Our target is a RidA family protein from Chloroflexota, with this sequence: MPKQHLNPSGMHTPTGYSHIVKAGDTIYVAGQVAVAPDGSVVGEGNAAAQAEQIYQNLQNALASVGAKLSDIVKTTTYILNPDDVGAVRESRLKYLNDNPPTSTLLIISRLARPEFLMEVEAIAYVG

Our starting design is a minibinder of 78 residues: DEEFFRAFEKELEGMNLSQLQALWKRLIGQWFAVFKELAKRGIESKELKAQAKFINRQIVMTKKQIRIVKAELAAANQ

This is the structural model for those sequences.
């Protein structure tokens, strides 16, 4: 099966990468940050708000290939501040279903821009 | 409105931890209500975006004050 590279119209325009790649039944979603479809940053200084926008971005990316958040089998979550783990978990529980994906949570020193407090990448499976 | 935020900062400095945590929870609820409305109407509402930014700044200021008070309590315990 050929790979599909997609940049969904409801998401900001990426440079040098695709938001989503579907390779057969496996879907790879690029790390999502708190950027709204119009390119603005949501929730500066507020990890809970950033998590909300991030999960909406994941949902929109997956919808572009006919998939849902419930199809995610792996997430990796990057945050800067360990004090934000609770808020991040609360947002994750809101958006993920009864069978949550496998998960990695990392505390890291920096993300690509100083406004970003959080980033989430995902792998989904639709087979 | 910078005058509002200067007054808000002084108000926060007069609050104890319980009051700050209650305020923070209330502001979070207000922010989510605006965010939910933005999601329904799409991202083109400048008024709703401005409301979200305004409330978000209050949340960040309140969280900063909570950190200050928690640090003072921790230092007093050492």
């Amino acid at each position: 099966m050929p790979k599909q590279h997609l940049n969904p119209s409801g998401m900001h325009t990426p440079t040098g990468y695709s938001h989503i790649v579907k390779a057969g039944d496996t879907i790879y979603v690029a790390g999502q940050v708190a950027v709204a479809p119009d390119g603005s940053v949501v929730g500066e200084g507020n990890a809970a708000a950033q998590a909300e926008q991030i999960y909406q971005n994941l949902q929109n990316a997956l919808a572009s290939v006919g998939a849902k958040l419930s199809d995610i089998v792996k997430t990796t979550t990057y945050i800067l501040n360990p004090d934000d783990v609770g808020a991040v978990r609360e947002s994750r529980l809101k958006y993920l279903n009864d069978n949550p994906p496998t998960s990695t949570l990392l505390i890291i020193s920096r993300l690509a821009r100083p406004e970003f407090l959080m980033e989430v990448e995902a792998i989904a499976y639709v087979g | 409105d910078e005058e509002f935020f200067r007054a808000f900062e002084k108000e926060l400095e007069g609050m104890n931890l319980s009051q700050l945590q209650a305020l923070w929870k209330r502001l979070i609820g207000q922010w989510f209500a605006v965010f939910k409305e933005l999601a329904k109407r799409g991202i083109e509402s400048k008024e709703l975006k401005a409301q979200a930014k305004f409330i978000n700044r209050q949340i960040v200021m309140t969280k900063k004050q909570i950190r200050i008070v928690k640090a003072e309590l921790a230092a007093a315990n050492q």

The site centers on a glycine-rich target loop and the helix that follows it. From the binder's second helix, W31 rests on target V42, A49 and E52, with F32 and F35 lying along the target helix. From the third, N56 and V60 meet the loop, while K49, K63 and R67 form salt bridges with target D38, D84 and D83, respectively. Every structure here, and every gain or loss, is a computational estimate rather than a measurement.

Each round makes substitutions in the binder and is compared with the best variant so far, which we will call the working design.

Round 1 is I28F+L38W, at two positions on the second helix that have no steady contact with the target. The pair is predicted to improve binding greatly and becomes the working design. F28 now lies against target A48 and A49, and W38 against A36 and V42. Other binder residues join in: W24 reaches target A48, F32 reaches K94, and F35 reaches V42. The larger rings probably span gaps to these small nonpolar side chains, though we cannot divide the credit between them.

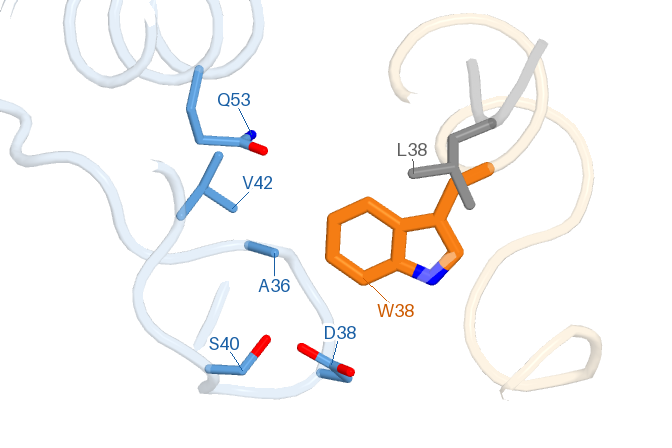
L38W is shown with the old side chain in gray, the new one in orange, and target A36, D38, S40, V42 and Q53 in blue. Each close-up shows one of several predicted models, with close polar atoms joined by dashes; the text goes by what most predictions agree on, which may be fewer bonds.

In round 2, F28V+W38K replaces the ring on target A48 and A49 and the ring on A36 and V42. This is predicted to impair binding severely. V28 has no steady partner, K38 only grazes target V42, and binder E44 ends up near the like charge of target D38. A short valine and a charged lysine seem poor covers for these nonpolar patches.

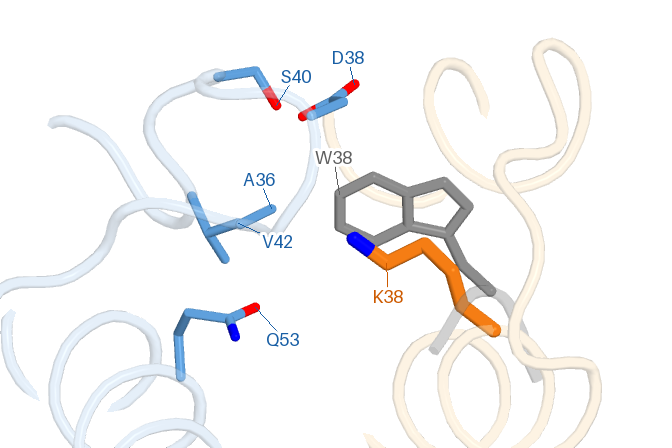
W38K is shown beside target A36, D38, S40, V42 and Q53.

Round 3 tries F35H+L48Q. F35 touches target V42, E52, Q53 and Q56, whereas L48 has no regular contact. The prediction is that binding is greatly impaired. H35 keeps V42 and hydrogen bonds to Q53, but leaves E52 and Q56. The polar bond may not repay the lost packing, and Q48 could carry its own cost within the binder.

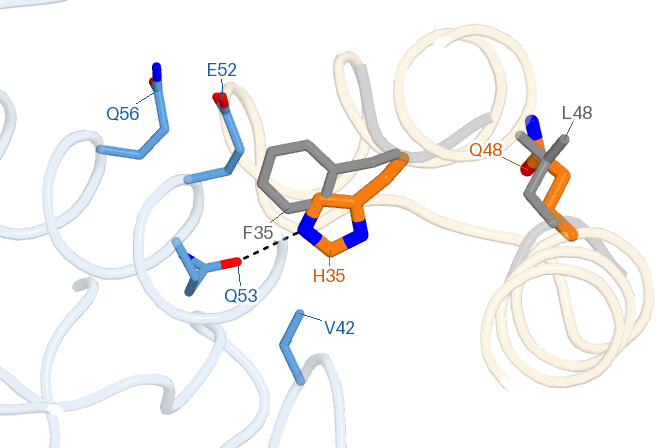
F35H+L48Q appears with target V42, E52, Q53 and Q56.

Round 4, W31M+W38N, exchanges two tryptophans: W31, on target V42, A49 and E52, and W38, on A36 and V42. Predicted binding is badly impaired, and the binder can no longer be placed reliably, so we cannot read its new contacts. Plausibly, flexible methionine and small, polar asparagine offer too little surface around target V42.

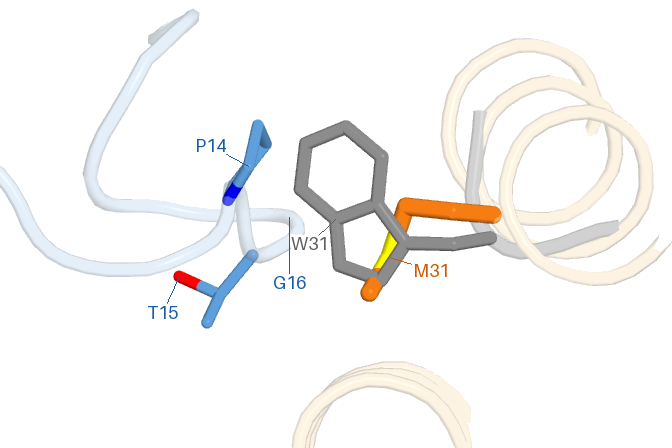
W31M is drawn with target P14, T15 and G16, the old binder overlaid on the new pose.

With F28Y+W38R, round 5 adds a hydroxyl to the ring on target A48 and A49 and puts arginine in place of the tryptophan on A36 and V42. Together they are predicted to impair binding sharply. Y28 lies against target A48 and E52, hydrogen bonding to E52 and to the backbone of A48. R38 merely brushes target S40, and binder W24 and F35 lose their hold on A48 and V42, respectively. The lost nonpolar contact may outweigh the new bonds, but tyrosine itself cannot be judged from this pair.

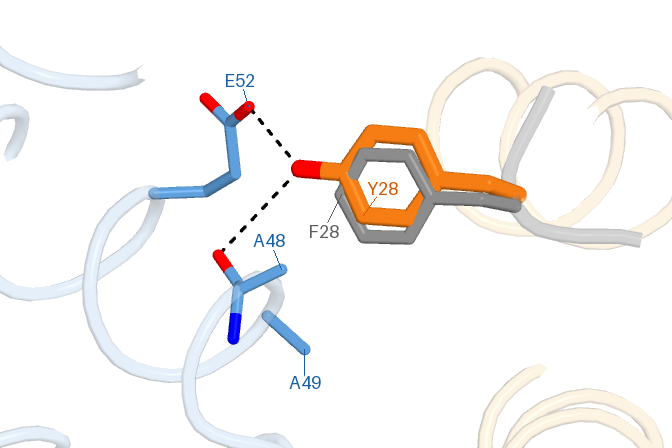
F28Y is seen alongside target A48, A49 and E52.

Round 6 is F28V+V60Q. F28 covers target A48 and A49, and V60 sits against G45 in the target loop. A large impairment of binding is predicted, with no dependable arrangement of the complex. Valine may fall short of the alanines, glutamine may fit poorly against the loop, or both.

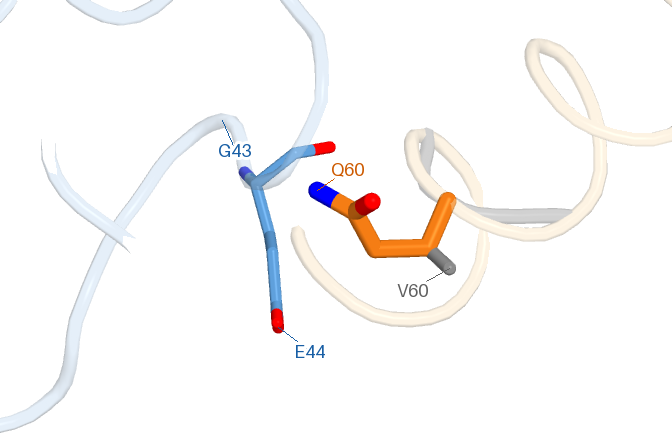
V60Q is shown with target G43 and E44, the old binder superimposed on the new pose.

Round 7 makes one substitution, V60Y, at that same contact with target G45. It is predicted to impair binding greatly, and the binder's position becomes uncertain. Here we can assign the loss to one site. Glycine has no side chain, so whatever packs on it comes close to the backbone, and there is probably room for valine but not for a tyrosine ring.

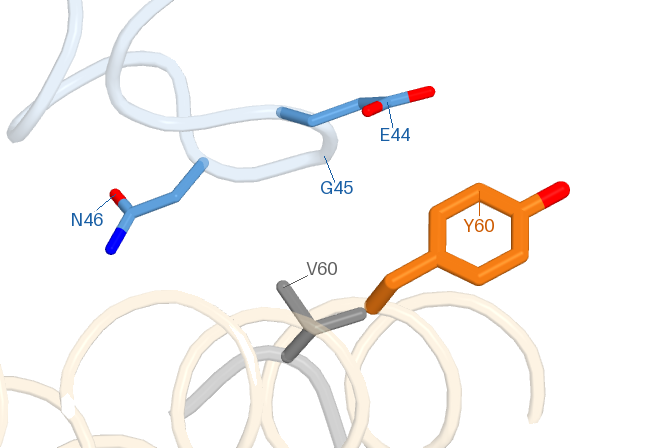
V60Y appears with target E44, G45 and N46.

In round 8, W38Y+V60H alters the residue over target A36 and V42 and the one facing G45. Binding is predicted to be heavily impaired, and no trustworthy pose emerges. Histidine may crowd the loop, as we suspected of tyrosine at position 60, which leaves open whether position 38 accepts a smaller ring.

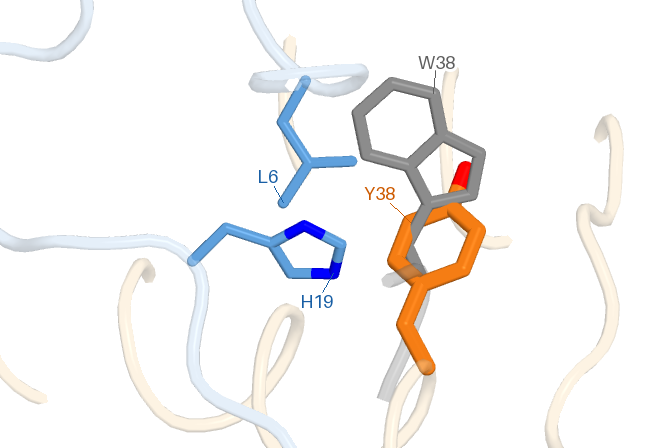
W38Y is drawn with target L6 and H19, the old binder laid over the new pose.

Round 9, F28N+R67N, replaces the ring on target A48 and A49 and the arginine paired with D83. The variant is predicted to impair binding. Neither asparagine finds a steady partner, binder W24 leaves target A48, and binder K63 loses its salt bridge to D84. Both packing and charge pairing may contribute, although the complex keeps a defined pose without these contacts.

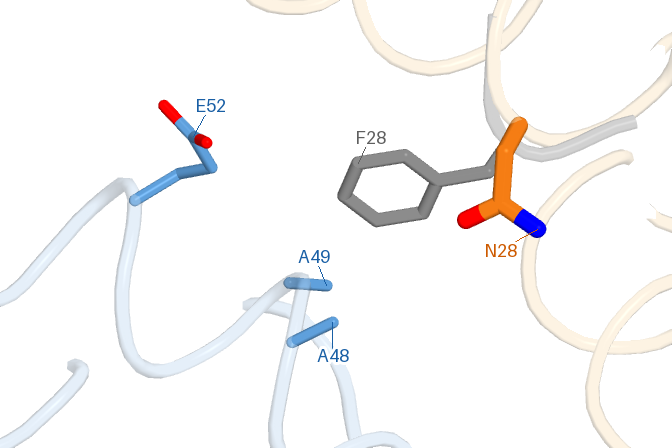
F28N is shown with target A48, A49 and E52.

Round 10 brings F35Q+K63R, where F35 spans target V42, E52, Q53 and Q56, and K63 pairs with D84. Impaired binding is the prediction. R63 keeps the salt bridge and adds a hydrogen bond to the backbone of target D83, but Q35 only skims V42 and Q53, and binder W38 slips off V42. The missing ring looks like the likelier cause, though neither substitution is tested alone.

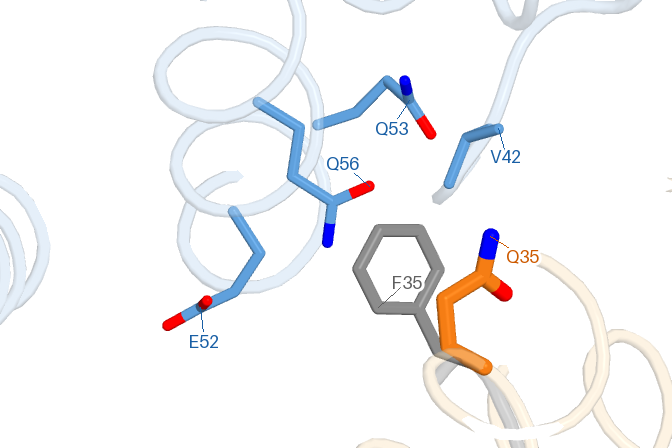
F35Q is seen with target V42, E52, Q53 and Q56.

Round 11 is F28I+N56K. F28 rests on target A48 and A49, while N56 lies against G43 and hydrogen bonds to N46 and the backbone of E44. These substitutions are predicted to impair binding severely, leaving the docking unresolved. An asparagine amide can both donate and accept hydrogen bonds, and the longer, charged lysine probably cannot reproduce its fit. Losing the ring at 28 may add to the cost.

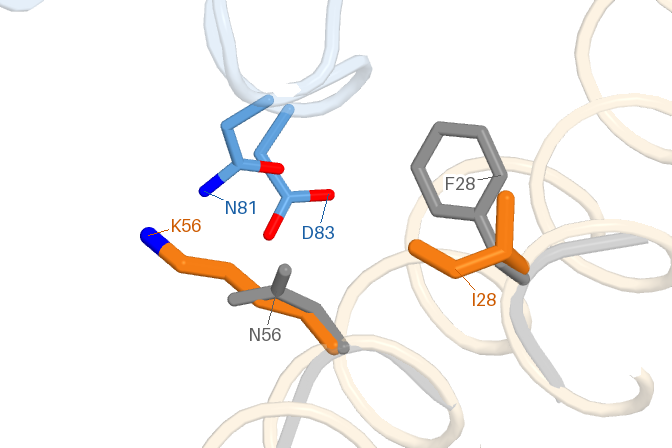
F28I+N56K appears with target N81 and D83, the old binder overlaid on the new pose.

For round 12, F32H+N56S changes the ring touching target E52 and K94, along with the asparagine at G43, E44 and N46. Predicted binding is again greatly impaired, and there is no reliable pose to inspect. Serine can hydrogen bond but may be too short to reach the same partners. What histidine contributes is unclear.

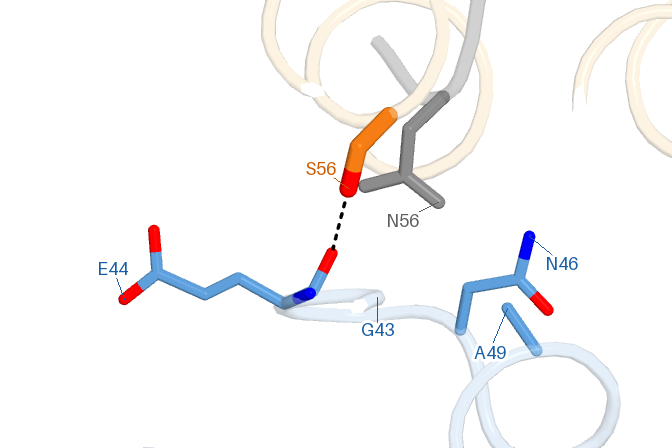
N56S is shown beside target G43, E44, N46 and A49.

Round 13, V60K+R67Y, replaces the valine on target G45 and the arginine that bridges to D83. The combination is predicted to impair binding by a wide margin, and the binder finds no convincing placement. Lysine is another side chain longer than valine, which fits the idea of limited room at 60, and tyrosine cannot supply arginine's charge.

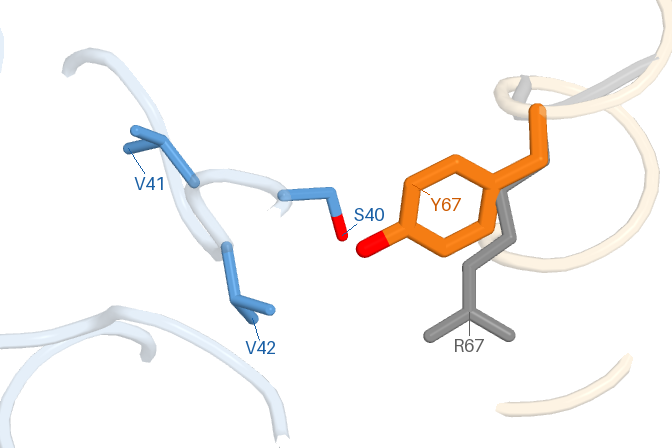
R67Y is drawn with target S40, V41 and V42, the old binder superimposed on the new pose.

In round 14 we have F32L+I59L. F32 contacts target E52 and K94, and I59 just brushes N46. This pair is predicted to improve binding, and it joins F28 and W38 in the working design. L32 touches only E52, L59 still just brushes N46, and binder K36 comes near the like charge of target K94. These contacts do not explain the gain. Leucine's strong preference for helices is one possible contributor.

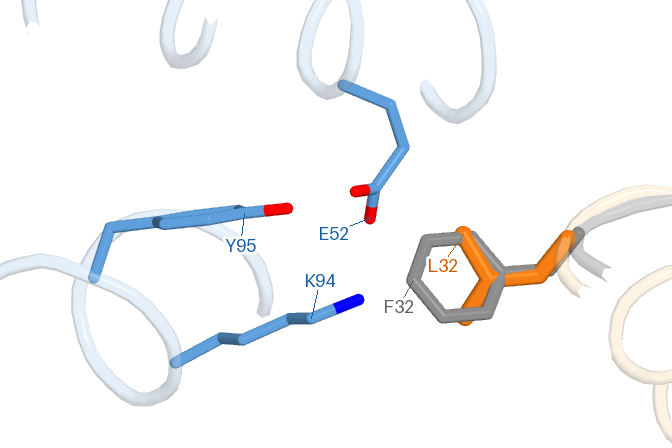
F32L appears with target E52, K94 and Y95.

Round 15 tests N56A alone, removing the amide that lies on target G43 and bonds to N46 and the E44 backbone. It is predicted to impair binding greatly, and the pose is no longer well defined. Alanine also favors helices, but its side chain makes no hydrogen bonds. Taken with the lysine and serine variants, this suggests that the loop needs a polar group of just the right reach and shape.

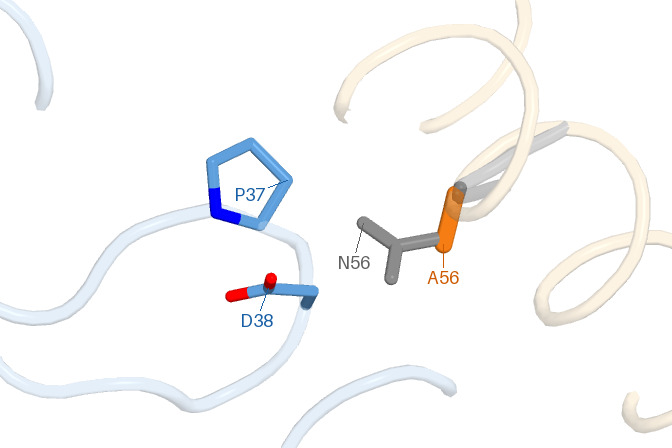
N56A is shown with target P37 and D38, the old binder laid over the new pose.

Round 16, I43Y, moves to the loop between the binder's second and third helices, where I43 touches target P37 and D38. Binding is predicted to improve, so Y43 enters the working design. The tyrosine lies against target A36, P37 and Q53 and hydrogen bonds to Q53, while binder K49 gives up a hydrogen bond to S40. A ring with a polar tip probably suits this spot, where alanine and proline lie near a glutamine.

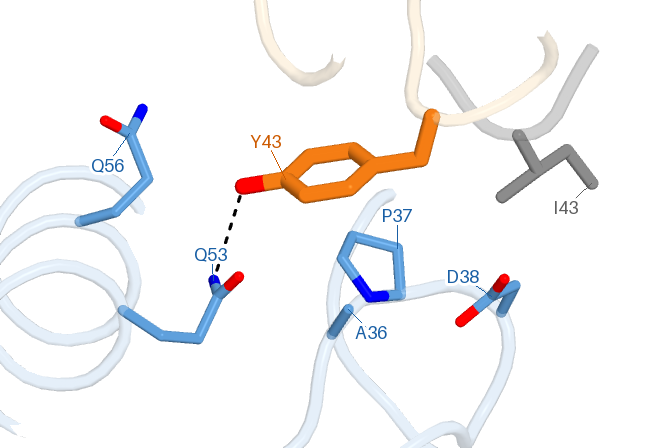
I43Y is seen among target A36, P37, D38, Q53 and Q56.

Round 17 is W38Q, at the tryptophan covering target A36 and V42. The substitution is predicted to impair binding, so W38 stays. Q38 makes no steady contact, binder F35 loses target V42, and binder Y43 no longer packs against Q53. This single change suggests that the tryptophan both covers its own patch and helps seat its neighbors.

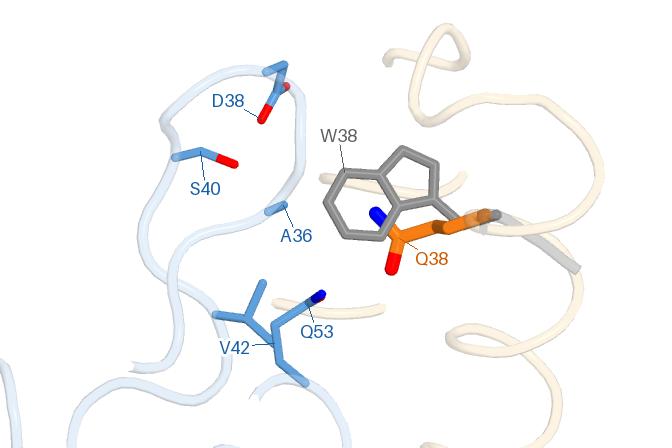
W38Q is drawn with target A36, D38, S40, V42 and Q53.

The best design overall is therefore the one from round 16, which carries I28F+F32L+L38W+I43Y+I59L and is predicted to bind far better than the start. Here is its sequence: DEEFFRAFEKELEGMNLSQLQALWKRLFGQWLAVFKEWAKRGYESKELKAQAKFINRQLVMTKKQIRIVKAELAAANQ

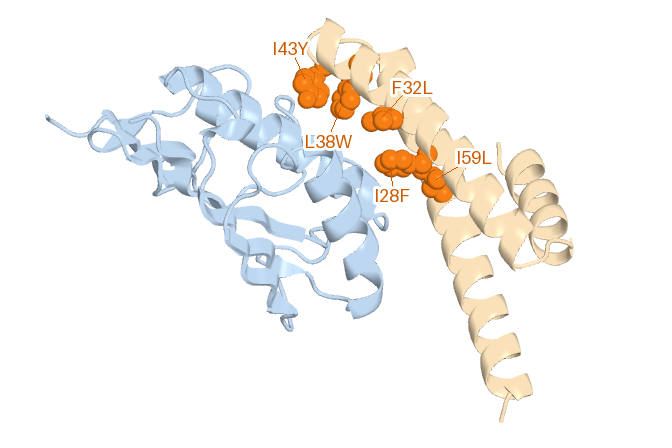
The whole final complex has the target in pale blue, the binder in pale orange, and the side chains that differ from the start as orange spheres.

So what does this target want from a binder? The final interface is modelled with confidence, and the predictions favor a broad aromatic face on the binder's second helix. W24 and F28 cover target A48, with F28 now also touching E52. W31 and F35 span from target V42 onto the helix, and W38 covers A36 and V42. The case is cleanest for W38, since F28, W31 and F35 change only in pairs and W24 is never varied. Beside this face, the predictions favor tyrosine at binder position 43, reaching target P37 and Q53, and leucines at 32 and 59, taken together.

Against the glycine-rich loop, they favor compact binder residues: asparagine at 56, for its hydrogen bonds, and valine at 60, close against target G45. Binder K49 keeps its salt bridge to target D38. Those of K63 and R67 are not among the final contacts, so their importance is less certain.

What the predictions advise against is trading the rings at binder positions 28, 31, 35 and 38 for smaller or more polar side chains, putting anything bulky at 60, or replacing N56. In these variants, a new hydrogen bond accompanies better predicted binding only when the surrounding nonpolar packing is kept.